# Mutating a nanobody against a methylmalonyl-CoA mutase family protein

The target is a bacterial methylmalonyl-CoA mutase family protein, or possibly one domain of it: MKKYKKILLAKMGLDCHDTGIVTMAQLLRDAGFEVIYLGLHNTPEKVLRIAQDEDVSVIGISFLSGQHLVQMKKLMDLINQSQDKFIVLAGGVIPKEDIPKLLNLGVARVFGPGTMSSEIAGFIQGTL

The starting nanobody, numbered sequentially along its chain, is: QVQLVQSGGGLVQAGGSLRLSCAASVRNATIKLMGWYRQAPGKQRELVADINDNGYTNYADSGKGRFTISRDNAKNTVYLQMNRLKPEDTAVYYCHALYLGTRWRSAWGQGTQVTVSS

A model of the two together, with the target as the first chain:
Amino acid sequence: MKKYKKILLAKMGLDCHDTGIVTMAQLLRDAGFEVIYLGLHNTPEKVLRIAQDEDVSVIGISFLSGQHLVQMKKLMDLINQSQDKFIVLAGGVIPKEDIPKLLNLGVARVFGPGTMSSEIAGFIQGTL
Amino acid sequence: QVQLVQSGGGLVQAGGSLRLSCAASVRNATIKLMGWYRQAPGKQRELVADINDNGYTNYADSGKGRFTISRDNAKNTVYLQMNRLKPEDTAVYYCHALYLGTRWRSAWGQGTQVTVSS
């Protein structure tokens, strides 16, 4: 049986709180996804390397500390240079004025705090 | 590259309906996702609805049950049917596309004013 829809979840930069993304990882696993959670303090280079090594379809990055534009720009630049076609999602506490900026970097969707796992699962299932 | 041209919109009384259209002109790219964002005066741009290239739809709570997104793949066009409009739906509506050319990019339409009078 072929596994489908492997998802990499991570936090980048200086965020040190991961209760929400750990819970989201388990809820996505319950929905049938294979989820790899990398923990805290990942660099964009590490995220890309592991995404490639694990052959994931989706990269989800959660932010709380306000570094979302800088870190995501670095990640998206690396992905674009590698010619990988990962679908990149952003979540967590992101000011609404920054949502168009993230979309302009090529992020597929930004999810706010309190987004239900079923909404995220539905988006991923429909996109792949 | 992708260019988006919107049509529709205008002034309507509360309870009325409008249909927005967004046609994509595509060159050397594959559209993965199209949808609608809106921006009310003094507010930030927010998602209304989107639809991916497989036809999967997603709706923000503000329009759920009243708004329907659909697409015509032959015309590279998406539509937003807005029913039972409320004054709080008043905003500029922007078509958005996520596409893959040499890189992942977003395209935005020019914006269409929707005004719902009480």

Every structure and binding effect described here is a computed prediction, not a measurement.

## Trial 1: Ser106Ala

Ser106, in the binder's CDR3 loop, hydrogen-bonds to the backbone of target Leu103. Variant Ser106Ala has a predicted affinity similar to that of the starting design, which remains the incumbent, the best design so far. Alanine only grazes target Leu103 and Asn104, so the lost hydroxyl probably contributes little.

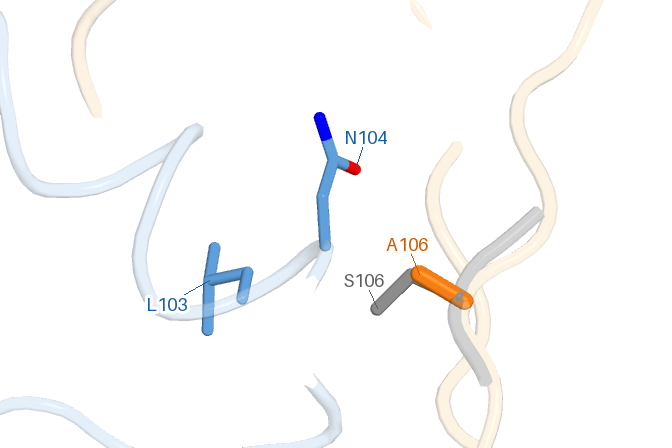
Ser106Ala beside target Leu103 and Asn104, with the old side chain gray, the new one orange and target residues blue. Only one of the repeated predictions is pictured each time, with dashes for its possible hydrogen bonds; the text goes by what most predictions agree on, which may be fewer bonds.

## Trial 2: Asp50Ser and Asn52Asp

In the binder's CDR2, Asp50 forms a salt bridge with target Arg109, while Asn52 rests against target Gly126 and hydrogen-bonds to its backbone. The variant carrying Asp50Ser and Asn52Asp shows a large loss in predicted affinity and is discarded. No reliable bound arrangement emerges. Serine cannot keep the salt bridge, and aspartate cannot donate a hydrogen bond to a backbone carbonyl, so either mutation could be responsible.

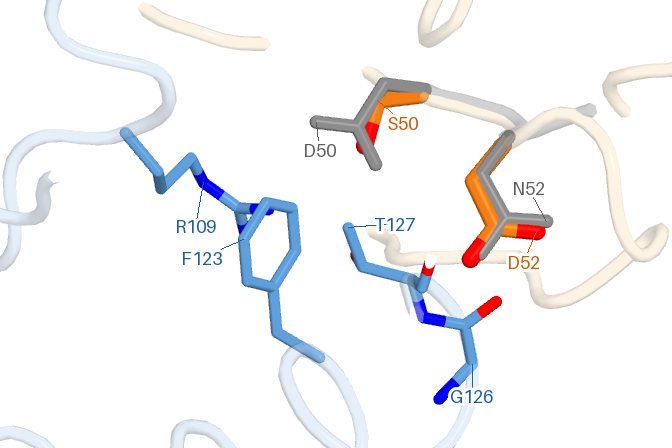
Asp50Ser and Asn52Asp laid onto the earlier design's pose, near target Arg109, Gly126 and Thr127.

## Trial 3: Ser106Lys

Ser106Lys puts a long, charged side chain where the binder's serine bonds to the backbone of target Leu103. Predicted affinity decreases sharply relative to the incumbent, which stays. The variant cannot be placed on the target with confidence. Since alanine is tolerated here, lysine's length or charge is a likelier cause than the missing hydroxyl.

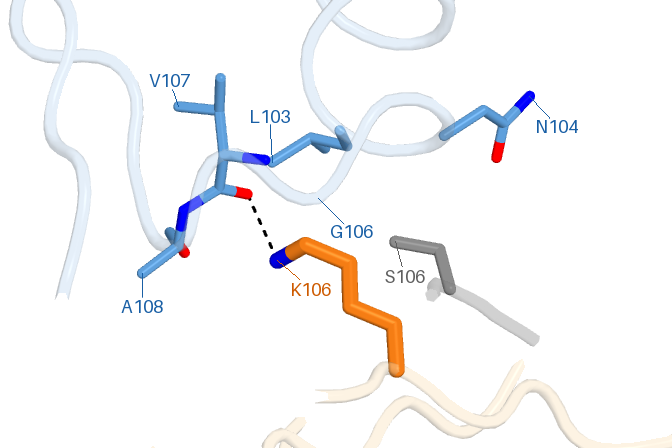
Ser106Lys with target Leu103, Asn104, Val107 and Ala108.

## Trial 4: Asn52His and Trp104Tyr

Asn52His replaces the binder amide that bonds to target Gly126. Trp104Tyr shrinks a CDR3 ring that lies against target Ile87 and Gly106 and hydrogen-bonds to the backbone of target Phe86. In terms of predicted binding, the pair is a step backward from the incumbent and is dropped. The new contacts are uncertain. Tyrosine may cover less surface than tryptophan, or histidine may fit poorly where the amide sits.

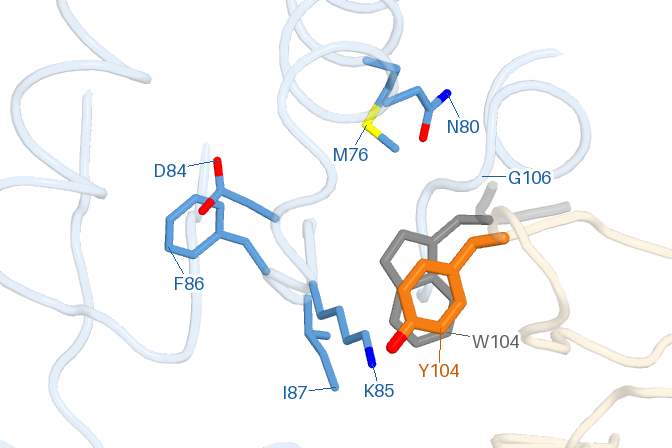
Trp104Tyr laid onto the earlier design's pose, among target Lys85, Phe86, Ile87 and Gly106.

## Trial 5: Asn54Asp and Tyr56Thr

In CDR2, Asn54 hydrogen-bonds to the backbone of target Gly126, and Tyr56 leans on target Gly122 and Gly126. The variant with Asn54Asp and Tyr56Thr has lower predicted affinity than the incumbent and is set aside. Its placement is unresolved. A carboxylate may be unwelcome near the carbonyls at the end of this target helix, though the change at position 56 could also matter.

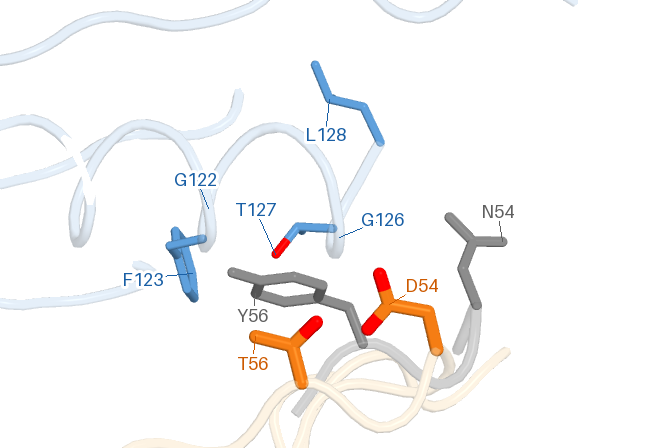
Asn54Asp and Tyr56Thr near target Gly122, Gly126 and Thr127.

## Trial 6: Tyr56Asp and Ser106Asn

Tyr56Asp removes the binder ring covering target Gly122 and Gly126, and Ser106Asn puts an amide in place of the hydroxyl bonded to target Leu103. Modelled against the target, the variant gains affinity and becomes the incumbent.

Asn106 lies against target Leu103 and hydrogen-bonds to the backbone of both that residue and target Val107, while Asp56 makes no lasting contact. The binder also shifts: its Arg103 gains a hydrogen bond to target Asn80, and its Trp104 loses contact with target Phe86 and Gly106. An amide can both donate and accept hydrogen bonds, which plausibly suits exposed backbone, but neither mutation is tested alone.

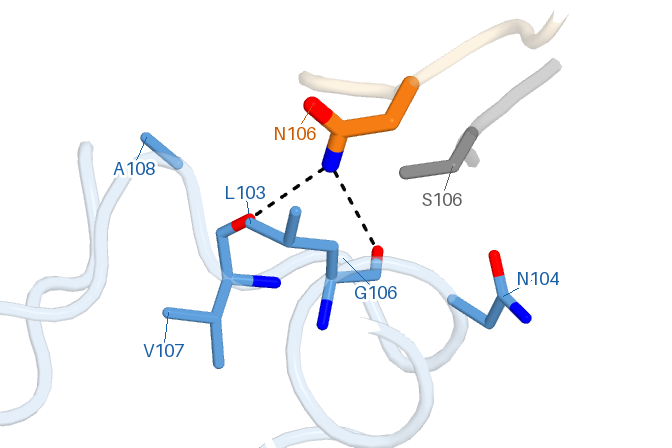
Ser106Asn beside target Leu103, Gly106 and Val107.

## Trial 7: Leu33Lys and Arg103Leu

Leu33, in CDR1, brushes target Arg109 and Phe123, and Arg103, in CDR3, rests on and hydrogen-bonds to target Asn80. Following Leu33Lys and Arg103Leu, predicted affinity falls steeply, and the incumbent stands. No dependable pose is found. Lysine may be repelled by target Arg109, and leucine has no polar group to offer target Asn80.

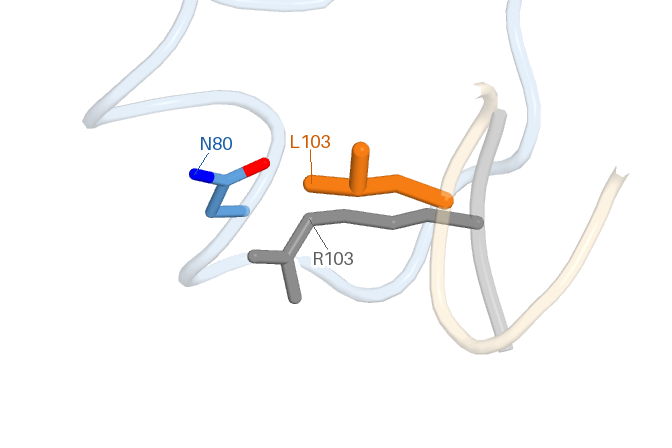
Arg103Leu next to target Asn80.

## Trial 8: Arg103Asn and Trp104Tyr

Arg103Asn shortens the CDR3 side chain that reaches target Asn80. Trp104Tyr alters its neighbour, which now touches target Lys85, Ile87 and Thr127 and bonds to the backbone of that lysine. For predicted binding, this is a long step backward from the incumbent, and neither mutation is kept. The bound geometry is unclear. Both variants containing Trp104Tyr lose ground, suggesting that the larger ring matters, although each carries a second mutation.

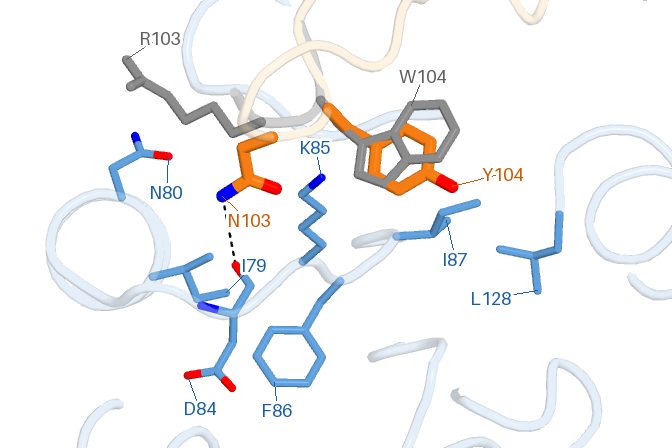
Arg103Asn and Trp104Tyr with target Asn80, Lys85 and Ile87.

## Trial 9: Asp53Tyr and Leu98Phe

Asp53, in CDR2, has no consistent target contact, while Leu98, in CDR3, sits against target Ala108. With Asp53Tyr and Leu98Phe, predicted affinity is similar to the incumbent's, so the incumbent stays.

Tyr53 likewise finds no steady partner, and Phe98 still meets target Ala108. Hydrogen bonds appear between binder Asn52 and the backbone of target Thr127, and between the backbone of binder Thr102 and target Lys85, while binder Arg45 leaves target Pro100. Position 98 apparently accepts a larger hydrophobic group with no obvious benefit.

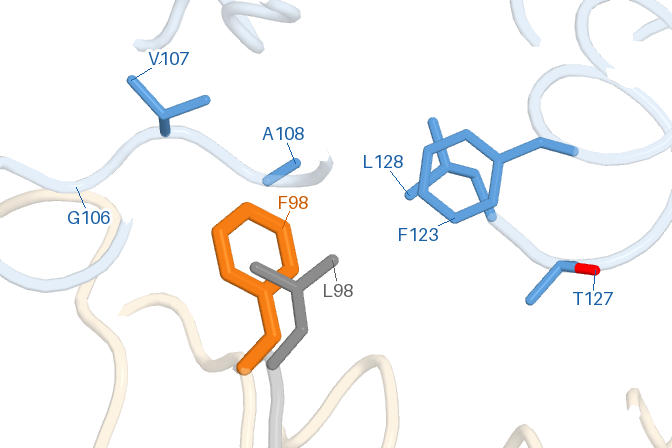
Leu98Phe near target Ala108, Phe123 and Leu128.

## Trial 10: Asn54Asp and Asn106Pro

Binder Asn54 now only skims target Gly126, whereas binder Asn106 holds the backbone of target Leu103 and Val107. The variant combining Asn54Asp and Asn106Pro shows a large loss in computed affinity and is rejected. It has no trustworthy docking position. Proline cannot make the amide's hydrogen bonds and may distort CDR3, but Asn54Asp also appears in the weaker prediction of trial 5 and may share the blame.

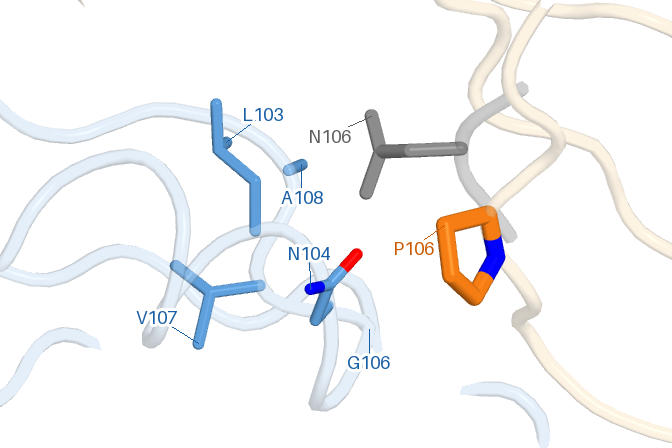
Asn106Pro beside target Leu103, Gly106 and Val107.

## Trial 11: Lys32Val and Arg103Lys

Lys32, in CDR1, makes only glancing contact with target Thr127, and binder Arg103 touches and bonds to target Asn80. Following Lys32Val and Arg103Lys, predicted affinity increases greatly over the incumbent's, and both mutations are carried forward.

Val32 nestles against target Thr127. Lys103 still lies on target Asn80 and adds hydrogen bonds to the backbone of target Ser82 and Asp84, while binder Arg105 takes up a bond to target Asn80. Valine probably suits threonine's methyl group, and lysine's compact ammonium tip may fit among loop carbonyls better than arginine's flat guanidinium. Their separate contributions are unknown.

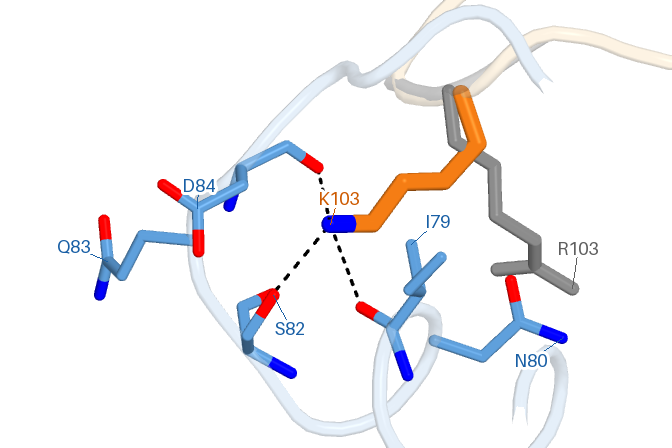
Arg103Lys with target Ile79, Asn80, Ser82 and Asp84.

## Trial 12: Asp50Tyr and Asn58Arg

Asp50Tyr replaces the binder's salt-bridge partner for target Arg109, and Asn58Arg changes a CDR2 residue with no stable contact. In terms of predicted binding, the pair falls far behind the incumbent and is discarded. The model cannot settle on a pose. Losing the salt bridge is a plausible cause, perhaps aggravated by adding positive charge nearby.

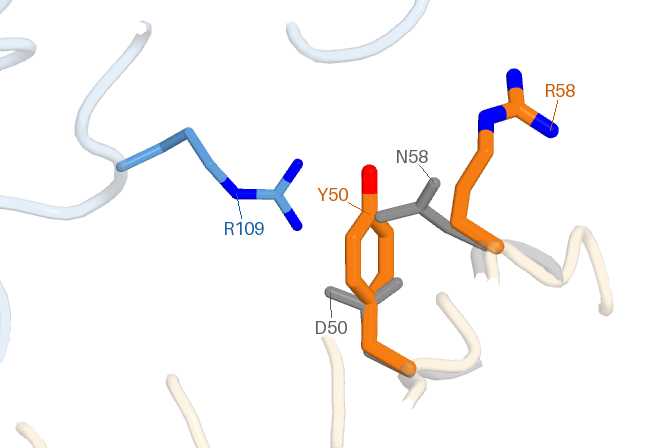
Asp50Tyr and Asn58Arg laid onto the earlier design's pose, with target Arg109.

## Trial 13: Asp50Glu and Asn52Thr

Asp50Glu lengthens the binder acid paired with target Arg109. Asn52Thr replaces an amide that now bonds to target Thr127, which it also rests on, and to the backbone of target Gly126. The variant's predicted affinity is far lower than the incumbent's, and it is dropped. Its contacts cannot be assigned reliably. Keeping the charge is not enough in this pair, which suggests that the acid's reach, the amide's bonds or both matter.

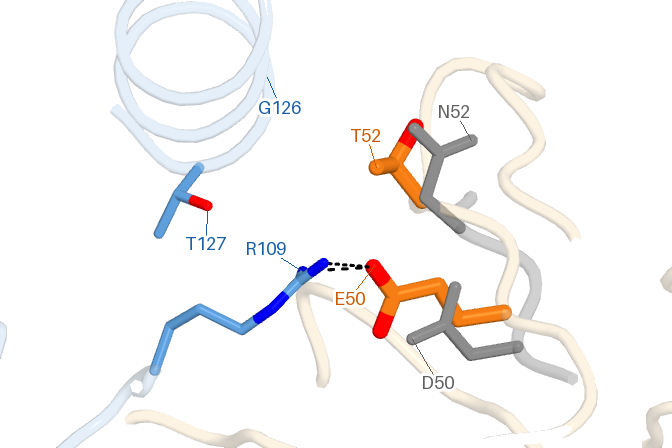
Asp50Glu and Asn52Thr near target Arg109, Gly126 and Thr127.

## Trial 14: Leu100Asp

Leu100, in CDR3, scarcely reaches target Lys85. Variant Leu100Asp shows a gain in predicted affinity and becomes the incumbent. Asp100 forms a salt bridge with that lysine, and the backbone of binder Gly101 adds a hydrogen bond to it. Binder Trp104 trades its bond to the lysine's backbone for packing against the residue. This single mutation earns the credit, most likely by giving a positive side chain a complementary partner in place of a greasy one.

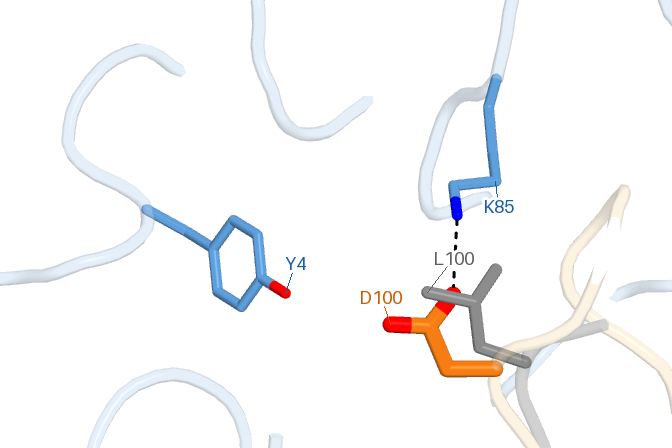
Leu100Asp beside target Tyr4 and Lys85.

## Trial 15: Leu98Tyr and Asn106His

Binder Leu98 contacts target Ala108 and Phe123, and binder Asn106 bridges the backbone of target Leu103 and Val107. After Leu98Tyr and Asn106His, predicted affinity decreases, so the incumbent is retained.

Tyr98 keeps target Ala108 but exchanges target Phe123 for Leu128. His106 touches target Leu103, Gly106 and Ala108, yet hydrogen-bonds only to the backbone of Val107. Binder Val32 and Arg45 lose their packing, and binder Asn52 rearranges its bonds. The bulkier rings may displace the binder, and the lost backbone bond may add to the cost.

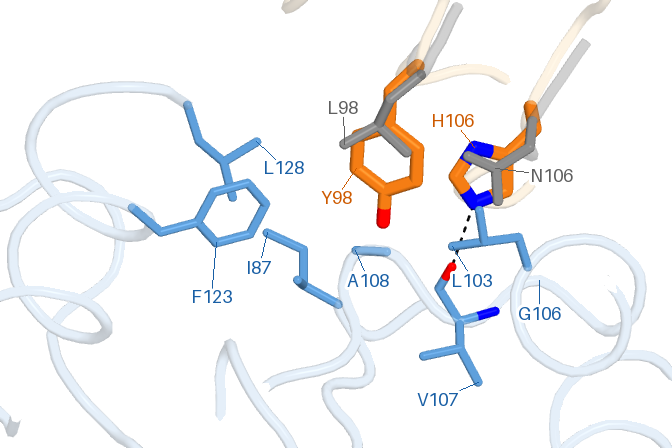
Leu98Tyr and Asn106His among target Leu103, Val107, Ala108, Phe123 and Leu128.

## Trial 16: Asp100Tyr and Arg105Lys

In CDR3, Asp100 pairs with target Lys85, and Arg105 hydrogen-bonds to target Asn80. For predicted binding, Asp100Tyr with Arg105Lys is a major step backward from the incumbent and is not kept. No convincing complex results. Tyrosine cannot form the salt bridge, a likely explanation, although the shorter lysine may also miss target Asn80.

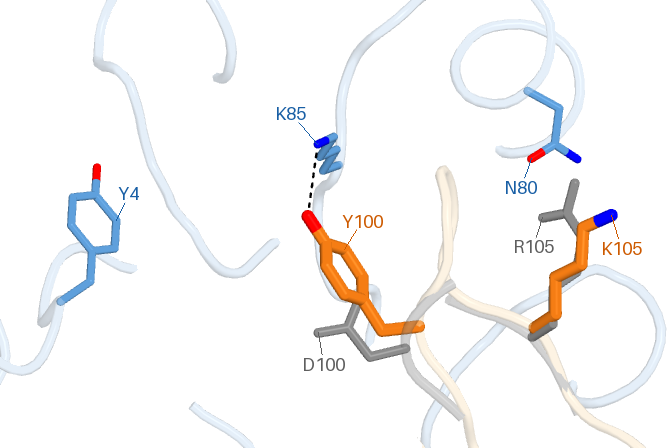
Asp100Tyr and Arg105Lys with target Tyr4, Asn80 and Lys85.

## Trial 17: Asn54Arg and Asn58Arg

In the incumbent's CDR2, Asn54 bonds to the backbone of target Gly126, and Asn58 has no regular partner. The variant with Asn54Arg and Asn58Arg has higher predicted affinity and takes over as incumbent. Arg54 lies against target Gly126, while Arg58 sits close to target Arg109, a normally unfavorable meeting of like charges. These contacts do not explain the gain. The tolerance of Arg58 here does point toward Asp50Tyr as the problem in trial 12.

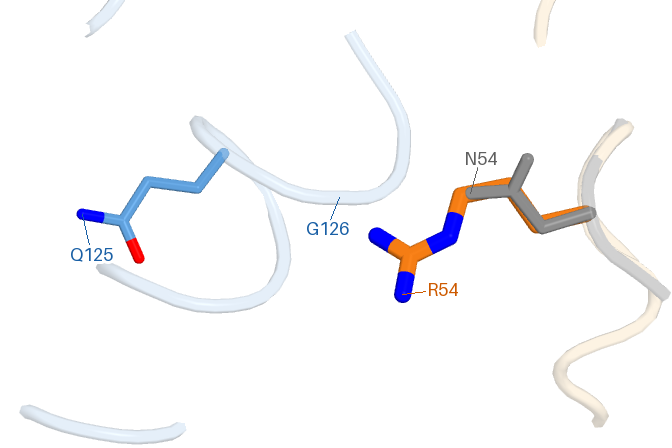
Asn54Arg next to target Gln125 and Gly126.

## Trial 18: Asp100Asn

Asp100Asn keeps the shape of the binder side chain salt-bridged to target Lys85 but removes its charge. The variant shows a large loss in predicted affinity, and the incumbent stays. Asn100 still hydrogen-bonds to the lysine. Elsewhere, binder Val32 and Arg54 lose their packing, and binder Asn52 and Arg54 form new bonds to target backbone. A neutral hydrogen bond appears to be a poor substitute for this charge pair.

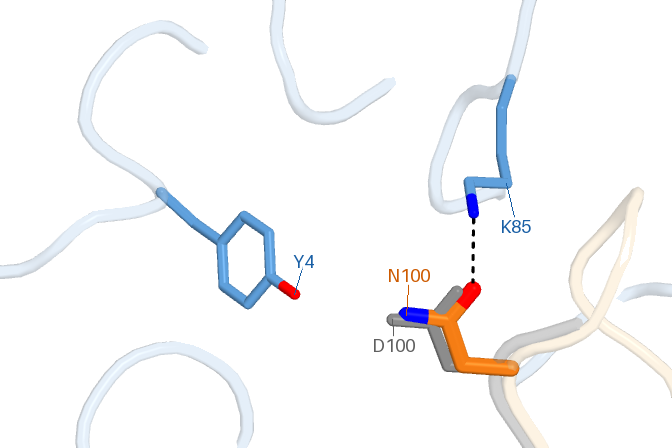
Asp100Asn beside target Tyr4 and Lys85.

## The final design

The overall best is the design from trial 17: QVQLVQSGGGLVQAGGSLRLSCAASVRNATIVLMGWYRQAPGKQRELVADINDRGDTRYADSGKGRFTISRDNAKNTVYLQMNRLKPEDTAVYYCHALYDGTKWRNAWGQGTQVTVSS

It carries Lys32Val, Asn54Arg, Tyr56Asp, Asn58Arg, Leu100Asp, Arg103Lys and Ser106Asn. Its predicted binding is far better than the starting design's, and its interface is modelled with confidence.

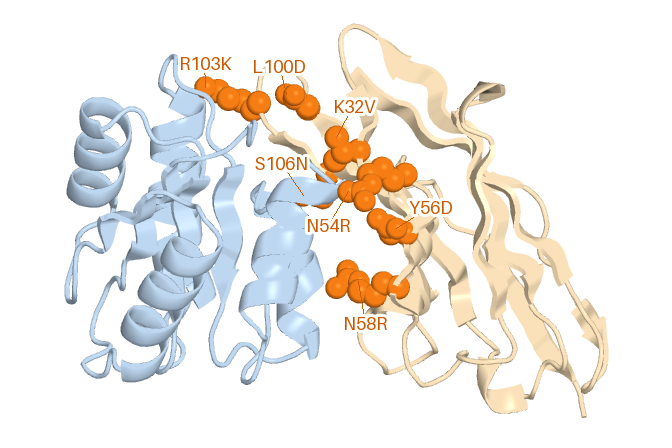
The whole final complex, with the target pale blue, the binder pale orange and side chains that differ from the start as orange spheres.

## What this target wants from a binder

The predictions favor acids opposite two of the target's positive residues. The clearest case is binder Asp100 facing target Lys85, supported by single mutations. Binder Asp50 facing target Arg109 also looks important, though it is only ever changed in pairs.

They also favor polar groups sized to meet target backbone: Lys103 for target Ile79, Ser82 and Asp84, and Asn106 for target Leu103 and Val107. Binder Asn52 and Arg105 add hydrogen bonds to target Thr127 and Asn80, respectively.

For packing, the favored design places Val32 and Leu33 on target Thr127, Leu98 on target Ala108 and Phe123, and Trp104 on target Lys85, Ile87 and Leu128. The binder's unmutated framework residues Gln44, Arg45 and Trp108 cover the target helix from Glu97 to Asn104. The arginine pair at binder positions 54 and 58 is favored for unclear reasons.

The predictions argue most directly against a neutral residue at binder position 100 and lysine at 106. Paired mutations also caution against replacing Asp50, Asn52 or Trp104, and against aspartate at 54, leucine or asparagine at 103, and proline or histidine at 106.